# Antibody Fv variants against ATP synthase subunit epsilon

The site on ATP synthase F1 subunit epsilon from Pseudomonadota posed a mixed chemical problem. Its strands and loops placed valine, leucine, alanine and proline beside hydroxyl groups and glutamates, so a binder had to cover nonpolar surface while leaving the polar groups either water or a hydrogen-bond partner.

Target sequence: MKFTLLTPAQQLAETEATYVTVAGEAGDFGVLPGHMPLVSTLRPGGTVSVTDKDGKTETFTVSAGVAEVSPTSVVILAETATRA

Starting antibody Fv: VH: EVQLVESGGGLVQPGGSLRLSCAASGFTSKIAIYHWVRQAPGKGLEWVAYIINYLGTTDYADSVKGRFTISADTSKNTAYLQMNSLRAEDTAVYYCARLSPREFPGRVFLFQYWGQGTLVTVSS VL: DIQMTQSPSSLSASVGDRVTITCRASQDISNYLAWYQQKPGKAPKLLIYSASSLQSGVPSRFSGSGSGTDFTLTISSLQPEDFATYYCQQDLETPLTFGQGTKVEIK

Modelled complex:
Amino acid sequence: MKFTLLTPAQQLAETEATYVTVAGEAGDFGVLPGHMPLVSTLRPGGTVSVTDKDGKTETFTVSAGVAEVSPTSVVILAETATRA
Amino acid sequence: EVQLVESGGGLVQPGGSLRLSCAASGFTSKIAIYHWVRQAPGKGLEWVAYIINYLGTTDYADSVKGRFTISADTSKNTAYLQMNSLRAEDTAVYYCARLSPREFPGRVFLFQYWGQGTLVTVSS
Amino acid sequence: DIQMTQSPSSLSASVGDRVTITCRASQDISNYLAWYQQKPGKAPKLLIYSASSLQSGVPSRFSGSGSGTDFTLTISSLQPEDFATYYCQQDLETPLTFGQGTKVEIK
Repeated sequence: MKFTLLTPAQQLAETEATYVTVAGEAGDFGVLPGHMPLVSTLRPGGTVSVTDKDGKTETFTVSAGVAEVSPTSVVILAETATRA
Repeated sequence: EVQLVESGGGLVQPGGSLRLSCAASGFTSKIAIYHWVRQAPGKGLEWVAYIINYLGTTDYADSVKGRFTISADTSKNTAYLQMNSLRAEDTAVYYCARLSPREFPGRVFLFQYWGQGTLVTVSS
Repeated sequence: DIQMTQSPSSLSASVGDRVTITCRASQDISNYLAWYQQKPGKAPKLLIYSASSLQSGVPSRFSGSGSGTDFTLTISSLQPEDFATYYCQQDLETPLTFGQGTKVEIK
């Protein structure tokens, strides 16, 4: 599935992911390919982690924003984000 | 002081087109979910469409799909509703509503801030 | 689509009365319910979100309860400025839908 991390200023990441963990306000949730569609707000100061097809994991700290999930994609739009 | 100001309403004939604008000011967050909600004279509220700015993700009520297009210009902090093939039943006050994600964790479809509305009249 | 049914459609009340408005969803919406107040000629105003959470700046005489399919808005002691139309709205999924409204009038 395609993972994209955006801020208003720039795109910070784009990769083919096998697993994504998102810090949603209702708690952290995991995303696998085929996940049902959802749109949720992010927990400010939470983390987003992405595992690529090679098993490598990147982690980002995100501020307020939204996560958009589809069966084939995860898009994170945050006001600010930094690599951990 | 946050504000939403709608404009572009007016009288139009059936089959005509109109573009509404919703200008946002005073918001500290750049990311927003914009909605259009309409109210026919003497009637209740009907959701029309939403957009997530910066992403361009949209959805529409069935009554307007294929005829209306919501869009956003992030550089102007403005959302738009392009209304084509207008019908008499589209006559309503059109409200712009906005949600800033920071204030409502886990909630995307709330109408936190409202403009004062713009009247669209579709009549021969 | 999720249909929202309010009752009553209108009511008459006096200042100081306790007012209760109900809202029923056609399917389980958990706590994905909001309440709005609208005065004539004005835009709606958010009162309650997540079924029971009070929006900032809203007087504490307003309260919400319920989950699943049955929800209630209560005004504990009606004030002159509370004469308005009230709408419930489900915020679980699109198309977003409102109840028909409840008009609260002076007796």

All structures and outcomes were computed rather than measured, with each change judged from its predicted interface. Binder residues carry the prefix H: (heavy chain) or L: (light chain) and are numbered sequentially along each chain; target residues have no prefix. Each variant was made from the baseline, the best design up to that point, and compared with it.

## H:L55V

H:L55, in CDR-H2, rested against E68, V75 and L77. With valine in its place, the design ranked worse. The shorter side chain still met V75 and L77 but no longer E68, suggesting that leucine's reach helped it span these strand residues.

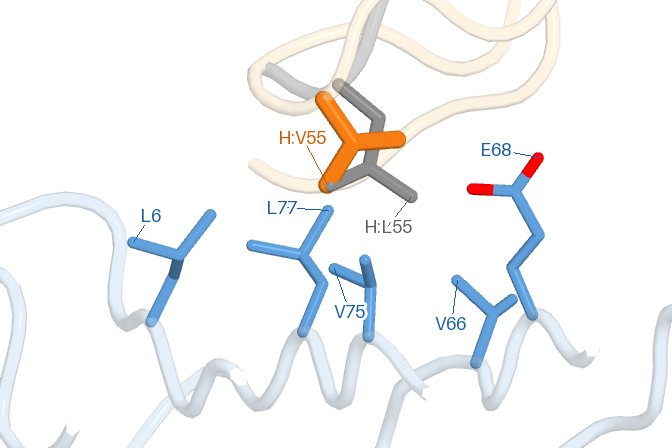
H:L55V near E68, V75 and L77, with the old side chain in gray, the new one in orange and target residues in blue. Throughout, dashed lines are the polar contacts of just the one model drawn; the text goes by what most predictions agree on, which may be fewer bonds.

## H:R102S

Serine replaced H:R102, a CDR-H3 residue that lay against A64. Predicted affinity rose, and the variant became the baseline. The serine only grazed E25 and A64, and H:P105 lost its contact with E25, so the contacts did not explain the gain. A long, flexible arginine may have cost more to accommodate than it returned.

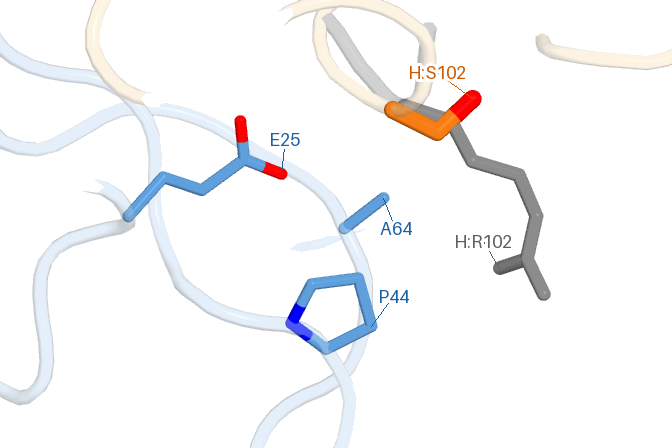
H:R102S with target residues E25, P44 and A64.

## H:G106A and H:V108S

In CDR-H3, the backbone of H:G106 hydrogen-bonded to T41, while H:V108 covered V39 and S40. Changing them to alanine and serine was predicted to impair binding. The T41 bond survived, H:S108 kept V39 and hydrogen-bonded to the S40 backbone, and H:P101 gained contact with T41. The added bond may not have repaid the loss of nonpolar surface beside V39, although neither change was tested alone.

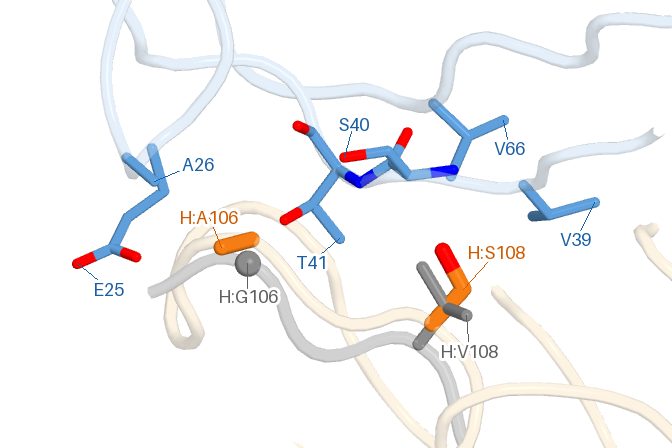
H:G106A and H:V108S near V39, S40 and T41.

## H:Y54M and H:R107Y

This variant put methionine at H:Y54, which sat against P8 and L77 from CDR-H2, and tyrosine at H:R107, which brushed T41 from CDR-H3. It ranked far worse. Both new residues kept those contacts, but H:I31 lost P8 and H:L55 lost E68. The ring of H:Y54 may have helped seat its neighbours, though the change at H:107 could also have been responsible.

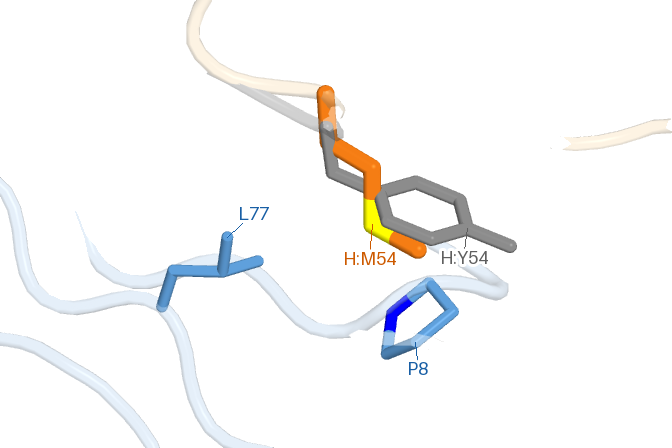
H:Y54M beside P8 and L77.

## H:I31P and H:Y50D

H:I31, in CDR-H1, contacted P8, L77, A78 and E79 and made a backbone hydrogen bond to E79; H:Y50, in CDR-H2, just reached V39. With proline and aspartate in their places, predicted affinity fell steeply. The complex could not be modelled reliably, leaving the new contacts unknown. Proline restricts the backbone and lacks an amide hydrogen, while aspartate would bring a charge near a valine, so either could have disrupted the fit.

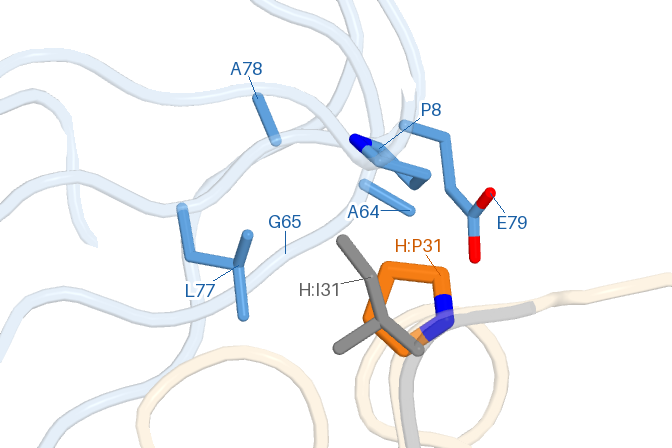
H:I31P laid onto the earlier design's pose, near P8, L77, A78 and E79.

## H:F109Y

H:F109, in CDR-H3, had no consistent contact with the target. Adding a hydroxyl to make tyrosine left the ranking about the same, and the change was not kept. The tyrosine lightly touched V39 while H:I52 lost its contact there, possibly an even exchange.

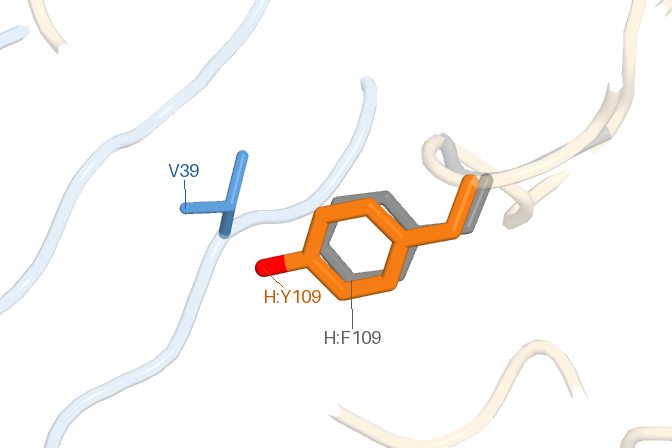
H:F109Y and target residue V39.

## H:Y50N

H:Y50, with its marginal contact to V39, was changed on its own to asparagine. The variant ranked far worse. Asparagine made no lasting contact with the target, but so small a loss hardly explained the drop. The aromatic ring may have supported the binder's own loops, a role that aspartate in the earlier pair would probably also have failed to fill.

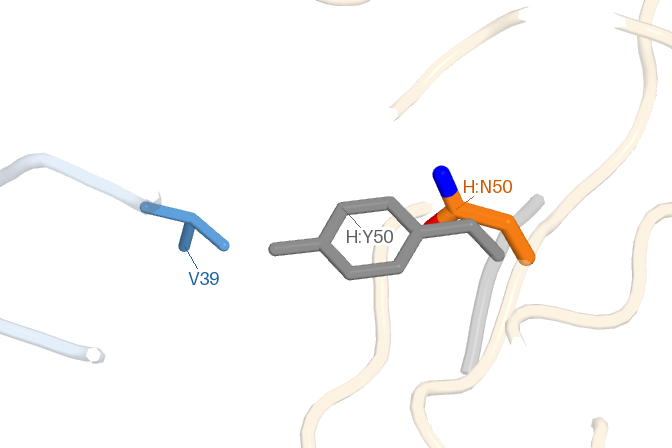
H:Y50N and target residue V39.

## H:F111L

Leucine replaced H:F111, a CDR-H3 residue with no persistent target contact. Predicted affinity was essentially unchanged, and the baseline kept phenylalanine. Leucine did not engage the target either, and the loop appeared to tolerate either nonpolar side chain in this background.

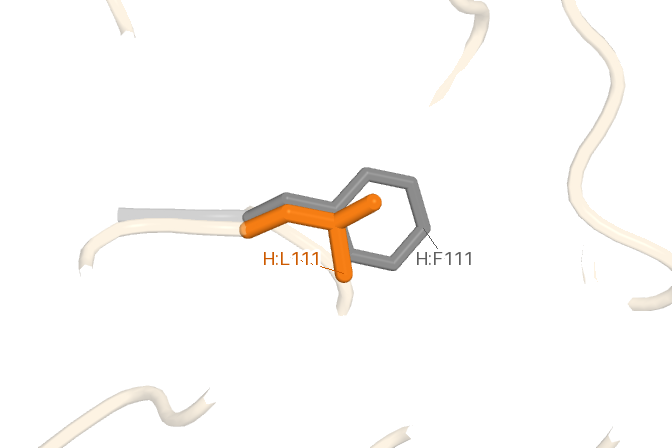
H:F111L, with no target residue near enough to be drawn.

## H:R107S and H:F109Y

Serine replaced H:R107, which skimmed T41, and tyrosine again replaced H:F109, which had no regular target partner. The pair was predicted to improve binding, and both changes joined H:R102S in the baseline. H:S107 made no consistent contact, H:Y109 grazed V39, and H:I52 lost V39. Because H:F109Y alone had been neutral, the gain pointed to H:R107S, by itself or together with the tyrosine. Removing a bulky, charged side chain with little to do was a plausible cause, but the contacts did not establish it.

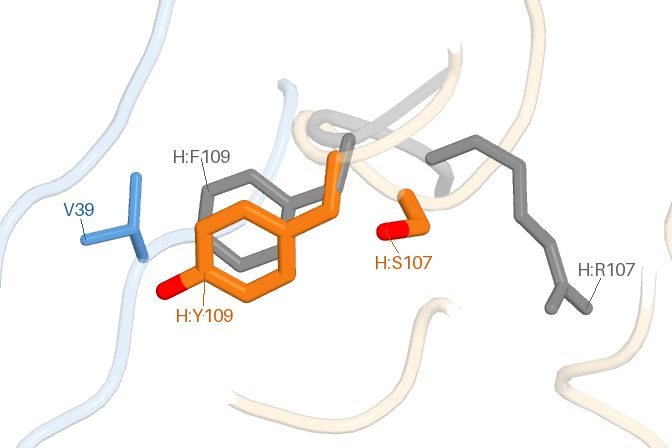
H:R107S and H:F109Y with target residue V39.

## H:Y54R

The ring of H:Y54, lying against P8 and L77, was exchanged for arginine. Predicted affinity fell. Arginine retained P8 but not L77, and H:I31 lost P8, as it had in the variant containing H:Y54M. This nonpolar patch probably suited a flat, rigid ring better than a flexible, charged chain.

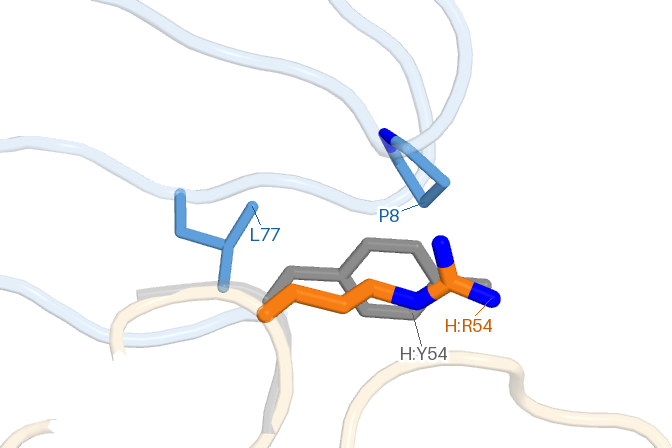
H:Y54R beside P8 and L77.

## H:G106S

H:G106, whose backbone bonded to T41, was changed to serine. The variant ranked about level with the baseline and was not adopted. The bond persisted, while H:I52 gained contact with V66 and H:P105 with P44. Since glycine, alanine and serine all preserved it, this main-chain bond appeared compatible with a small side chain.

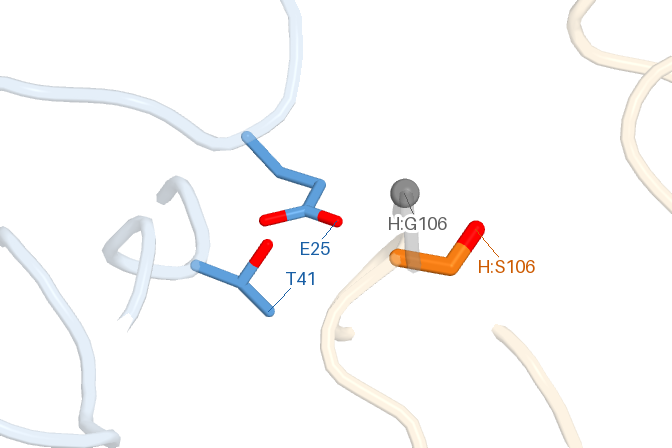
H:G106S near E25 and T41.

## H:K30I

Isoleucine replaced H:K30 of CDR-H1, which leaned on P8 and bonded to E79 through its backbone. The design ranked worse. Both interactions remained, so the contacts gave no explanation. Lysine may have offered a favorable charge near E79, or the branched isoleucine may have suited the loop less well.

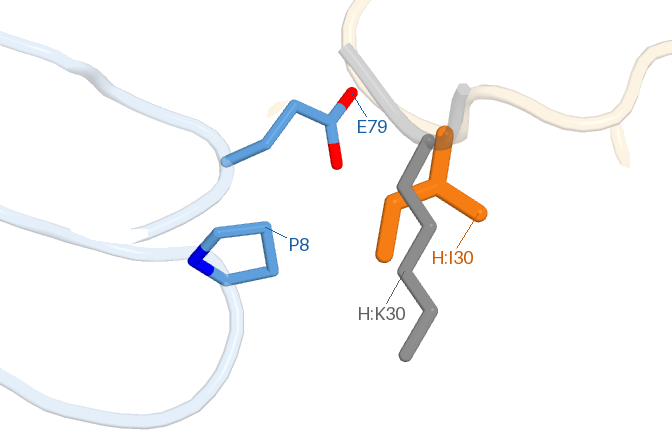
H:K30I beside P8 and E79.

## H:F111L with H:S107 and H:Y109 in place

H:F111, still without a stable target contact, was again changed to leucine, now in a baseline carrying H:R107S and H:F109Y. The variant ranked better and became the baseline. Leucine itself stayed off the target, but H:V108 gained contact with T41, and L:Y32 in CDR-L1 met E25 and hydrogen-bonded to it. The smaller residue may have let CDR-H3 and the light chain settle differently, an effect that seemed to depend on the neighbouring changes.

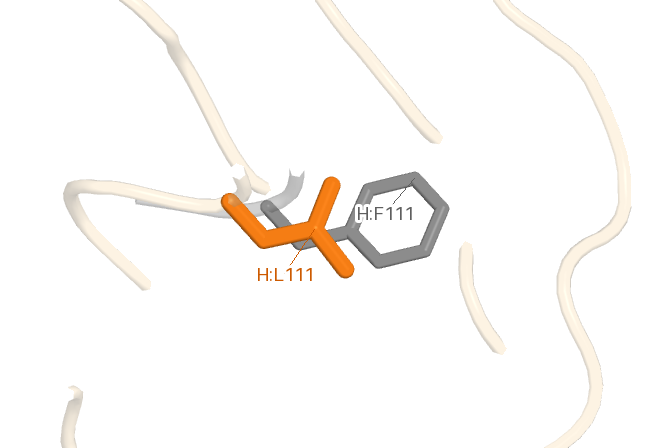
H:F111L in this background, with no target residue within drawing range.

## H:S107A

In this baseline H:S107 lightly touched E25 and T41. Removing its hydroxyl, by a change to alanine, was predicted to impair binding. Alanine brushed only T41, and L:Y32 lost both its contact and its hydrogen bond with E25. The hydroxyl probably helped organize the polar surroundings of that glutamate, so small size alone was not enough.

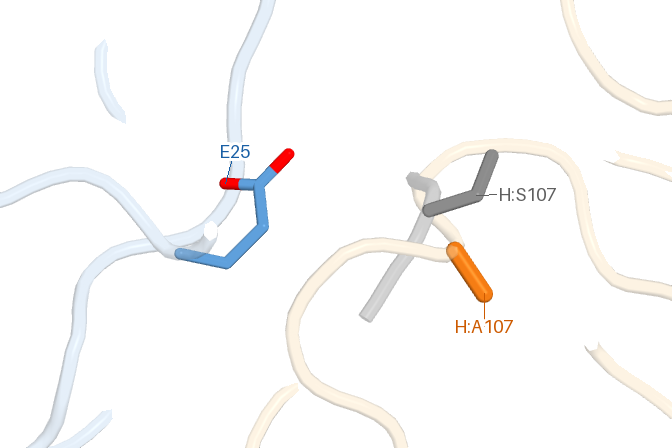
H:S107A and target residue E25.

## H:L99F and H:S107I

Phenylalanine replaced H:L99, a CDR-H3 residue just within reach of T41, and isoleucine replaced H:S107 at the edge of E25 and T41. Predicted affinity fell. H:F99 settled against T41 and H:P101 gained V66, but H:I107 grazed only T41, and L:Y32 again lost both interactions with E25. The resemblance to H:S107A suggested that losing serine contributed, although the effect of phenylalanine was not isolated.

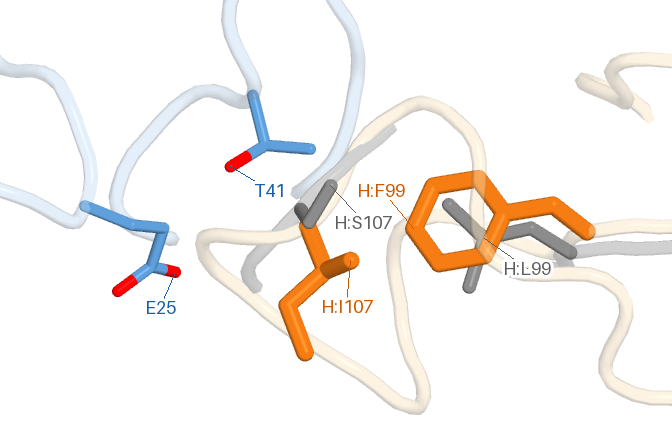
H:L99F and H:S107I near E25 and T41.

## H:P101V

H:P101, in CDR-H3, lay over G65. Valine at this position made no appreciable difference to the ranking, and proline was retained. Valine contacted A64 as well as G65; elsewhere H:S29 gained E79, H:I33 gained V66 and H:F104 gained G24, while L:Y32 no longer rested against E25. These shifts may have offset one another.

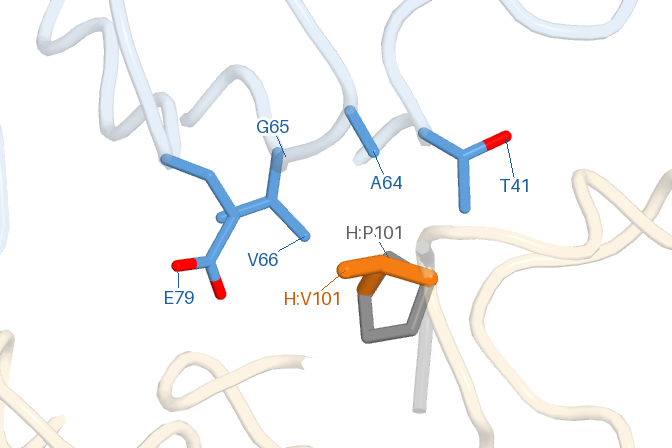
H:P101V near A64, G65 and V66.

## The final design

The best design overall carried H:R102S, H:R107S, H:F109Y and H:F111L. It ranked far better than the starting Fv, and its interface was predicted with confidence. None of the changed residues was itself a principal contact, which suggested that they acted indirectly.

Final sequence: VH: EVQLVESGGGLVQPGGSLRLSCAASGFTSKIAIYHWVRQAPGKGLEWVAYIINYLGTTDYADSVKGRFTISADTSKNTAYLQMNSLRAEDTAVYYCARLSPSEFPGSVYLLQYWGQGTLVTVSS VL: DIQMTQSPSSLSASVGDRVTITCRASQDISNYLAWYQQKPGKAPKLLIYSASSLQSGVPSRFSGSGSGTDFTLTISSLQPEDFATYYCQQDLETPLTFGQGTKVEIK

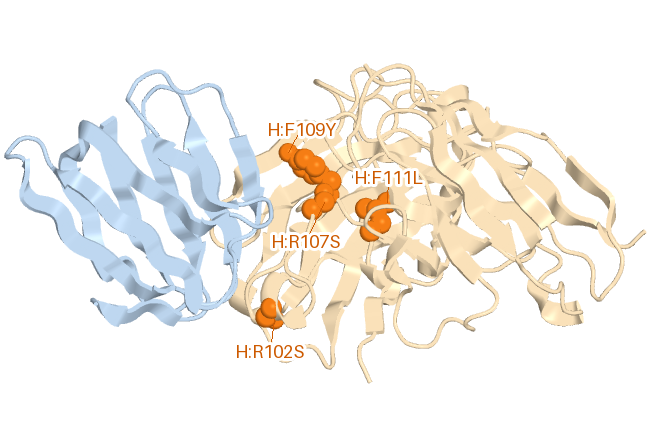
The whole final complex, with the target in pale blue, the binder in pale orange and the side chains that differ from the start as orange spheres.

## What the predictions favored

Over P8, V75 and L77, the predictions favored substantial nonpolar side chains: an aromatic ring at H:Y54 and the full length of leucine at H:L55, alongside H:I31, which was changed only in a pair. H:I52 covered V66, and H:V108 covered V39, S40 and T41. Hydrogen bonds bordered these patches, running from the H:K30 and H:I31 backbones to E79, from H:T57 to E68, from the H:G106 backbone to T41 and from L:Y32 to E25.

In CDR-H3, the predictions favored serine over arginine at H:102 and, in the company of H:Y109, at H:107, where the hydroxyl appeared to matter. Leucine at H:111 helped only once H:S107 and H:Y109 were present. Valine at H:101 and serine at H:106 were tolerated without benefit.

The single changes to avoid were shortening H:L55, putting arginine at H:Y54, trading H:K30 for isoleucine, removing the H:S107 hydroxyl and replacing H:Y50 with a small polar residue, despite its slight contact. Proline at H:31 and serine at H:108 were suspect, though seen only in paired changes. Overall, the predictions favored keeping the nonpolar cover intact and trimming loosely engaged CDR-H3 side chains, while added contacts alone did not ensure a better rank.